The target is a KTSC domain-containing protein from Paenibacillus.

Target sequence: MTIIPIISRQIAFAKFESQTGEFSVYYHTGKVENYTGFNLEDIQALWDSANRYDTLMRLTESRRLPQTTPT

Starting nanobody (VHH) sequence: QVQLVESGGGLVQAGGSLRLSCAVSGRTSSNAIYGWFRQAPGKEREFVATIFKSRGSKLYADSVKGRFTISRDTAKNMVFLQMNSLKIEDTALYYCAVLNINYDDSSGDLTYKYYWGQGTQVTVSS

Folding the sequences together gives this model.
């Protein structure tokens, strides 16, 4: 389990679970969005990114589940 | 229980500098995020700077990049904000904060909580 600080206007941090590929985005409001299919290469790209918010949006766009209510 | 006490605020002319200090008491997790936030009258509280406990990585709001520096003294459990080239729009009540993130490997449960200081006023005059 890895915590990745994002710290944008909307997002506080993300959580990655390497055993399951689960990736969760935690908003300052308490909203949580969950994704699957992440790997270590995605996490490394996020850490190395000059703009973590933009990279996060890119990585999650193709993986967003339609009609899923954030928890 | 985490407690935070800010100091170092005051009145300063535009172009000047101030250093804010935050004494952190209580235990924080290895995944804690320390930060400074600010709130000007009539505005929402906004992020200023954070430092991640486990890696020491720093993040800044675009409005303060190049002017403000966050740092920690691990031995004294203190967090600092060095504010240079201050502008009138930096006038605000500045809060020290900790986002304490606890992960239980056995249950997979993640809990997190913000802890806030009372704030220290920074007033920038022309």

All structures and binding outcomes reported here are computed predictions, not experimental measurements.

Round 1 introduces R55K+L59I+L110M: a worse predicted binder than its parent, the starting design. In the parent, binder R55 and L59 of CDR2 rest on target W47 and on P5, I6 and I7, respectively, while L110 of CDR3 meets target F13, K15 and Y26. The mutant cannot be placed reliably on the target, and no single mutation can be blamed. The parent is kept.

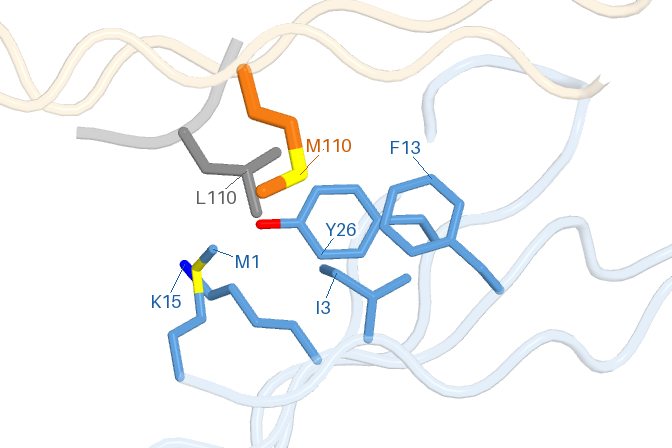
L110M near target M1, I3, F13, K15 and Y26, with the old side chain in gray, the new one in orange and target residues in blue. Throughout, dashed lines are the polar contacts of just the one model drawn; the text goes by what most predictions agree on, which may be fewer bonds.

In round 2, the Y114F mutant should bind less tightly than the parent and is discarded. Binder Y114, in CDR3, hydrogen-bonds to target H28. Phenylalanine keeps the ring but lacks the hydroxyl, which suggests that a polar group is useful here, although the mutant's position is too uncertain to confirm this.

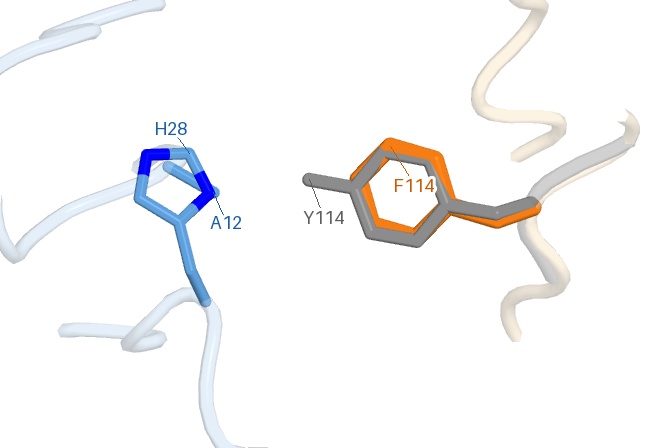
Y114F, superimposed on the parent's pose, with target A12 and H28.

Round 3 tests L99I+I101V+L110G: predicted binding deteriorates versus the parent, which stays. All three CDR3 residues originally touch target F13, with I101 also reaching target I3, and L110 target K15 and Y26. No dependable complex emerges for the mutant. Reshaping one side chain and shrinking two probably thins the hydrophobic cover over target F13.

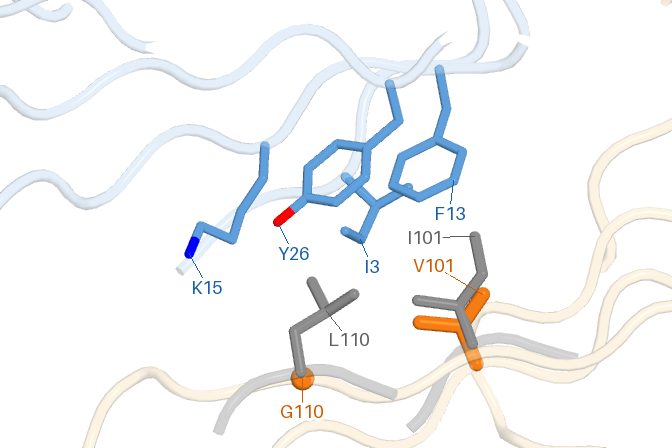
L110G and I101V, superimposed on the parent's pose, with target I3, F13, K15 and Y26.

The F52M+R55V+L59F variant of round 4, modelled with the target, is seemingly a weaker binder and is set aside. In the parent's CDR2, F52 lies against target I3, P5 and W47, R55 shares W47, and L59 covers target P5 to I7. Changing all three shapes may spoil this fit, but the model settles on no clear binding mode.

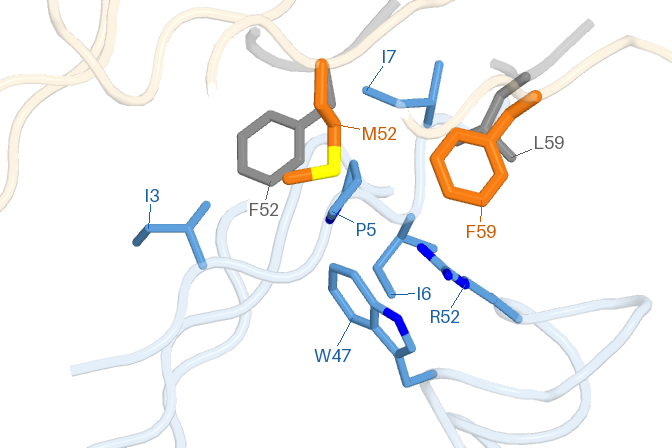
L59F and F52M with target I3, P5, I6, I7, W47 and R52.

Round 5 yields Y112F, a variant that is kept as the new parent because it is predicted to bind better. The CDR3 ring stays on target F13 but trades target Y26 for H28, and binder L110 gains contact with target I3. Losing the hydroxyl may let the ring settle more comfortably on this largely aromatic surface.

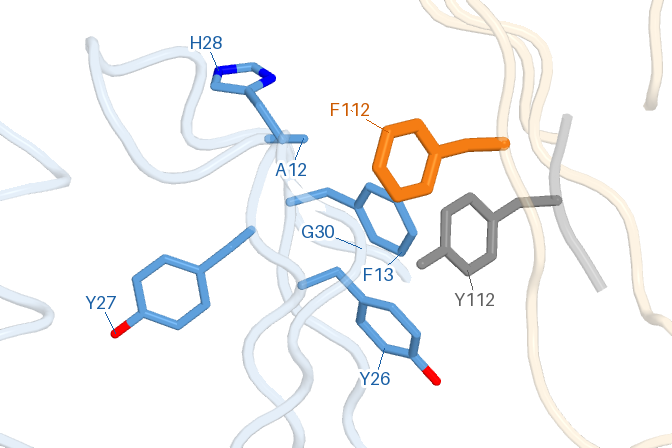
Y112F with target A12, F13, Y26, Y27, H28 and G30.

Round 6 introduces R55N: a better predicted binder, and the next parent. Where arginine leaned on target W47, the shorter asparagine only grazes it. Meanwhile, binder S57 gains a hydrogen bond to target R52, and binder F112 reaches target G30. Removing a long, positively charged side chain may ease the approach of CDR2 to the target arginine.

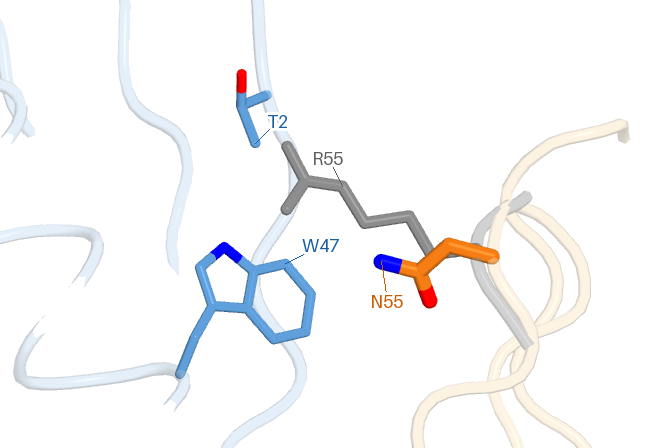
R55N with target T2 and W47.

In round 7, the N31T+I33A+I101V mutant should bind far less tightly than the parent and is rejected. In the parent, N31 of CDR1 and I101 of CDR3 both touch target I3, I101 also meets target F13, and binder I33 spans target P5 and I7. The mutant has no trustworthy placement. Trimming two isoleucines plausibly removes needed nonpolar surface, though the mutations' effects cannot be separated.

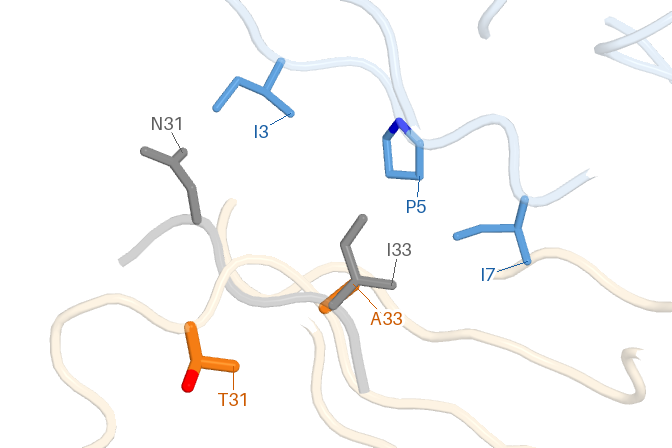
I33A and N31T, superimposed on the parent's pose, with target I3, P5 and I7.

Round 8 tests Y114W: predicted binding improves over the parent, and the mutation is carried forward. Tryptophan preserves both the packing and the hydrogen bond with target H28 and extends to target I7. A larger ring that can still donate a hydrogen bond would explain why tryptophan helps where phenylalanine did not.

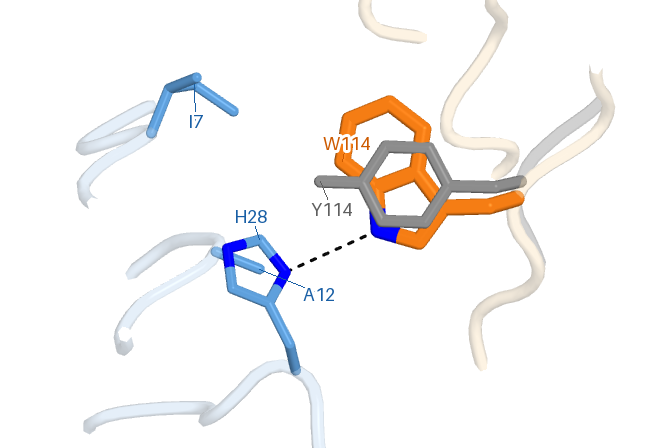
Y114W with target I7, A12 and H28.

The D105Y variant of round 9, modelled in complex, is seemingly no different as a binder. Neither aspartate nor tyrosine at this CDR3 position makes lasting contact with the target, so the new ring appears to have nothing to engage. The parent is unchanged.

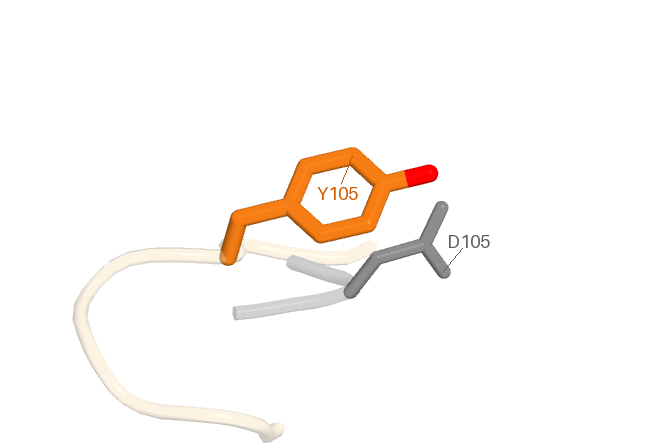
D105Y, with the parent superimposed on the new pose and no target residue near enough to draw.

Round 10 yields Y34F+S54P+G108R, which is kept as the new parent for its better predicted binding. Binder positions 34 (CDR1) and 54 (CDR2) make no consistent target contact before or after, and R108 (CDR3) loses the faint contact that glycine had with target K15. Its neighbor D109, however, now packs against target Y26. An effect on loop shape is possible, but the contacts neither fully explain the gain nor assign it to one mutation.

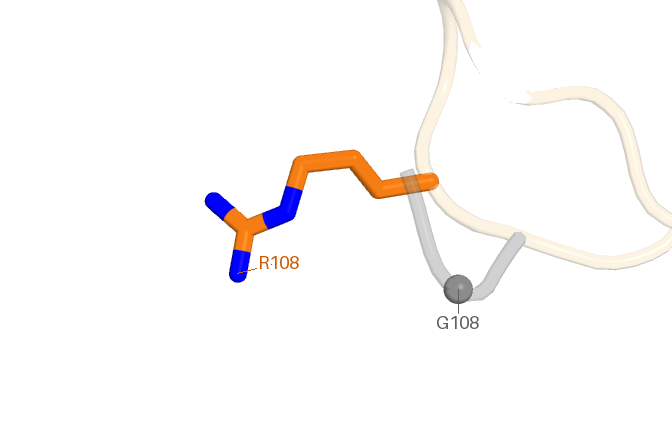
G108R, with no target residue near enough to draw.

Round 11 introduces L110F: a worse predicted binder, which is not retained. The parent's leucine sits among target M1, I3, F13, K15 and Y26. Phenylalanine keeps all of these except F13, suggesting that a flat, bulkier ring fits this site less well than a branched aliphatic chain.

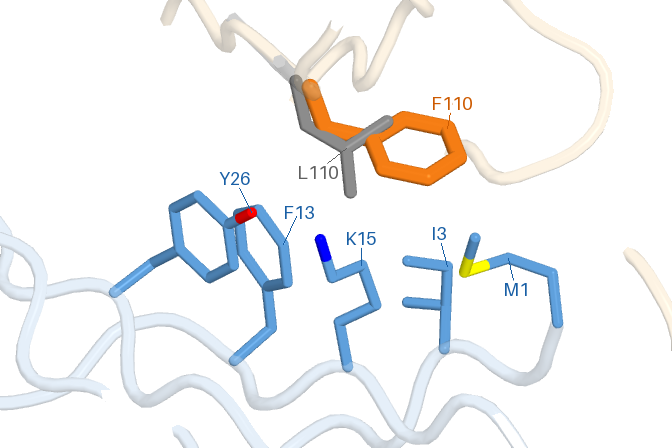
L110F with target M1, I3, F13, K15 and Y26.

In round 12, the F52M mutant should bind less tightly than the parent and is discarded. Methionine still touches target I3, P5 and W47, but the surroundings shift. Binder I33 loses target I7, binder L59 loses target P5, and the hydrogen bond from binder S57 to target R52 disappears. New contacts of binder F37 with target I7 and binder F112 with target A12 apparently do not compensate. The rigid phenyl ring may help hold its neighbors in register.

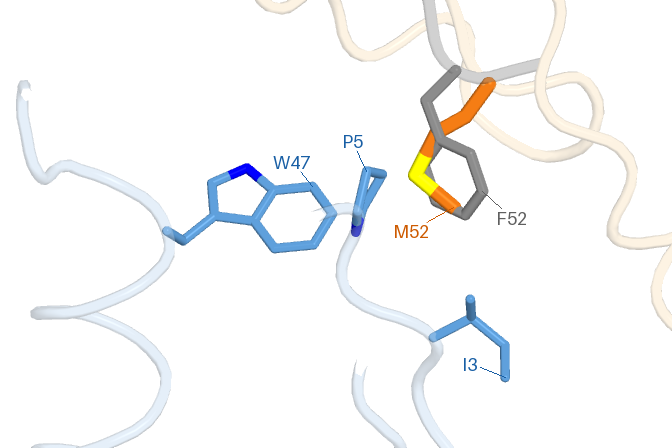
F52M with target I3, P5 and W47.

Round 13 tests F52M+L59V+I101V: predicted binding deteriorates sharply, and the parent stays. In the parent, L59 contacts target P5, I6, I7 and R52, and I101 bridges target I3 and F13. The mutant cannot be positioned with confidence. Since F52M alone costs less, one or both of the shorter valines probably add to the damage.

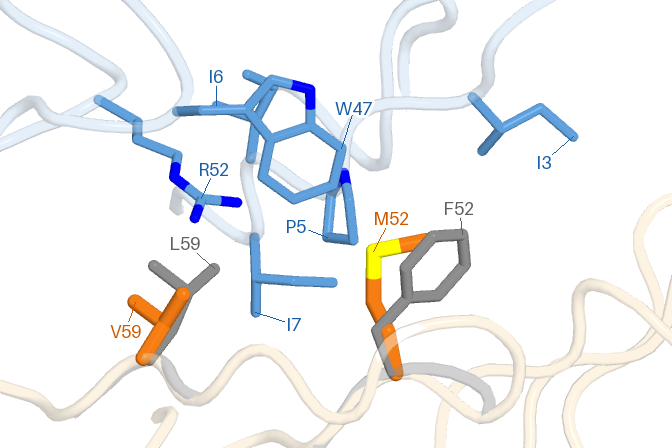
L59V and F52M, superimposed on the parent's pose, with target I3, P5, I6, I7, W47 and R52.

The F52S variant of round 14, as modelled, is seemingly a much weaker binder and is rejected. The small, polar serine loses target I3 and W47 and only brushes P5, and binder S57 again loses its bond to target R52. Contacts form elsewhere, including a salt bridge from binder E44 to target R9, but seem unable to replace the aromatic packing.

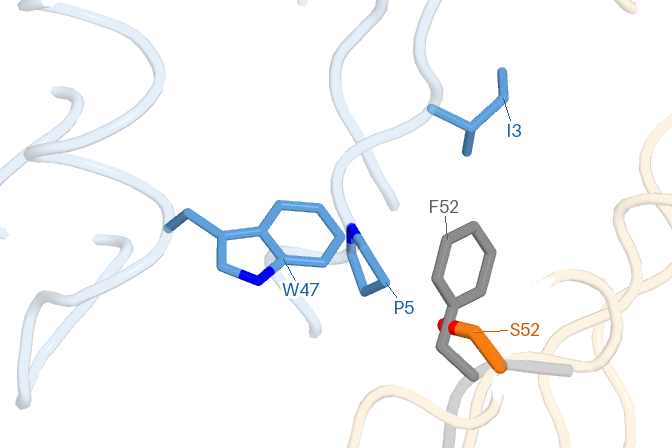
F52S with target I3, P5 and W47.

Round 15 yields L110G, which is dropped because it is predicted to bind far worse. Glycine retains none of the leucine's contacts with target M1, I3, F13, K15 and Y26. Binder D109 also loses its salt bridge to target K15 and its hydrogen bond and packing with target Y26, while binder Y103 picks up target M1. Leucine thus appears both to fill the site and to steady the adjacent loop.

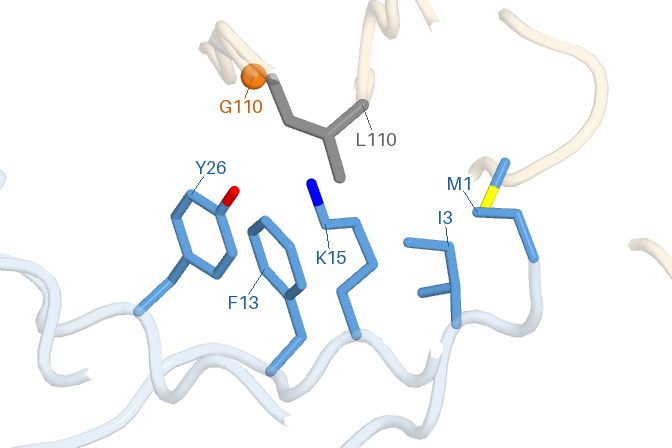
L110G with target M1, I3, F13, K15 and Y26.

Round 16 introduces F52V: a far worse predicted binder, so the parent stands. Valine reaches target P5 but neither I3 nor W47. Nearby packing rearranges, with binder I33 and L59 leaving target I7 and gaining target I3 and W47, respectively, and the hydrogen bond of binder S57 is lost. Hydrophobicity without the ring's reach seems insufficient.

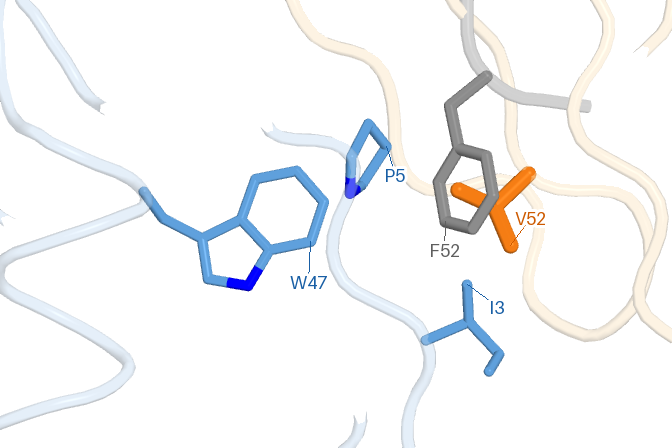
F52V with target I3, P5 and W47.

In round 17, the F52Y+N55I+L99V mutant should bind far less tightly than the parent and is set aside. Binder Y52 keeps target I3, P5 and W47, and binder I55 engages W47 more fully than asparagine did. However, binder V99 falls short of target F13, and the bond from binder S57 to target R52 is gone. Either loss could contribute, and none of these mutations is tested alone.

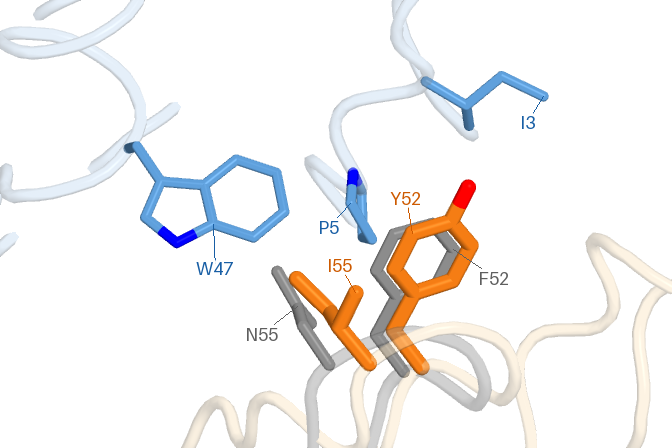
F52Y and N55I with target I3, P5 and W47.

Round 18 tests T50V: predicted binding deteriorates markedly, and the mutation is not kept. Threonine and valine are similar in shape, and both touch target I7 from this CDR2 position, although binder L59 loses I7 in the mutant. That change hardly explains so large a drop; the threonine hydroxyl may support the local structure.

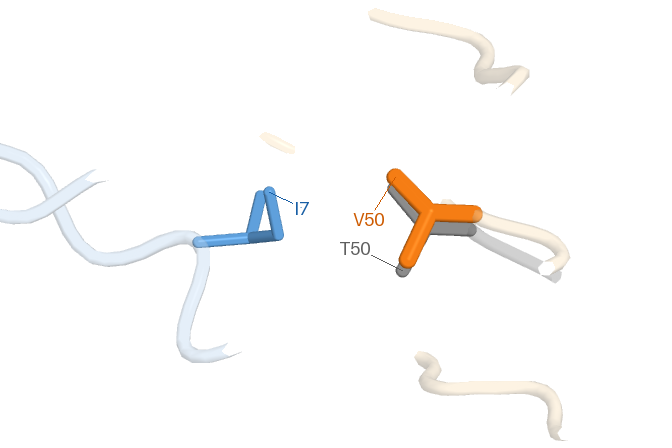
T50V with target I7.

The best design is the round 10 variant, carrying Y34F+S54P+R55N+G108R+Y112F+Y114W. It is predicted to bind far better than the starting nanobody, and its interface is modelled with confidence.

Final sequence: QVQLVESGGGLVQAGGSLRLSCAVSGRTSSNAIFGWFRQAPGKEREFVATIFKPNGSKLYADSVKGRFTISRDTAKNMVFLQMNSLKIEDTALYYCAVLNINYDDSSRDLTFKWYWGQGTQVTVSS

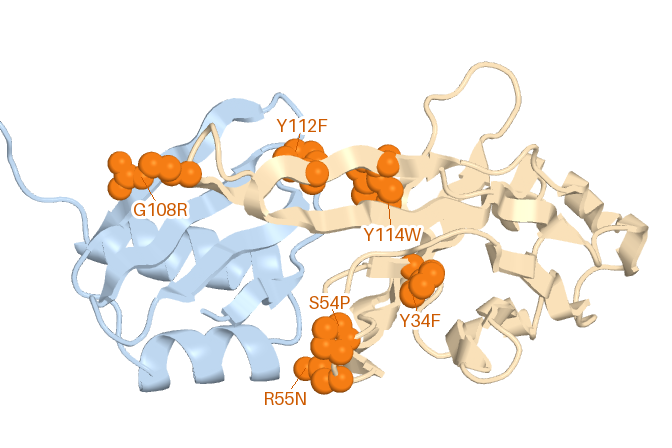
The final complex, with the target in pale blue, the binder in pale orange and side chains that differ from the start as orange spheres.

The predictions favor a binder that closely covers two adjoining, mostly nonpolar patches. The first, target I3, P5, I6, I7 and W47, is met by binder N31, I33, F47, T50, F52 and L59. It favors phenylalanine at binder position 52, threonine over valine at 50, and asparagine over arginine at 55 on its edge. The second, around target F13, Y26 and H28, is met by CDR3. It favors aliphatic L99, I101 and especially L110, phenylalanine over tyrosine at 112, and tryptophan at 114, which spans target I7 and H28, although its hydrogen bond is absent from the final model. Polar contacts border these patches: binder S57 with target R52, binder D109 with target K15 and Y26, and binder K65 with the backbone of target A50.

The predictions disfavor smaller or more flexible side chains at binder position 52, glycine or phenylalanine at 110, phenylalanine at 114, and valine at 50. Shortening binder I33, L59, L99 or I101 also looks unfavorable, though that evidence comes only from combined mutations.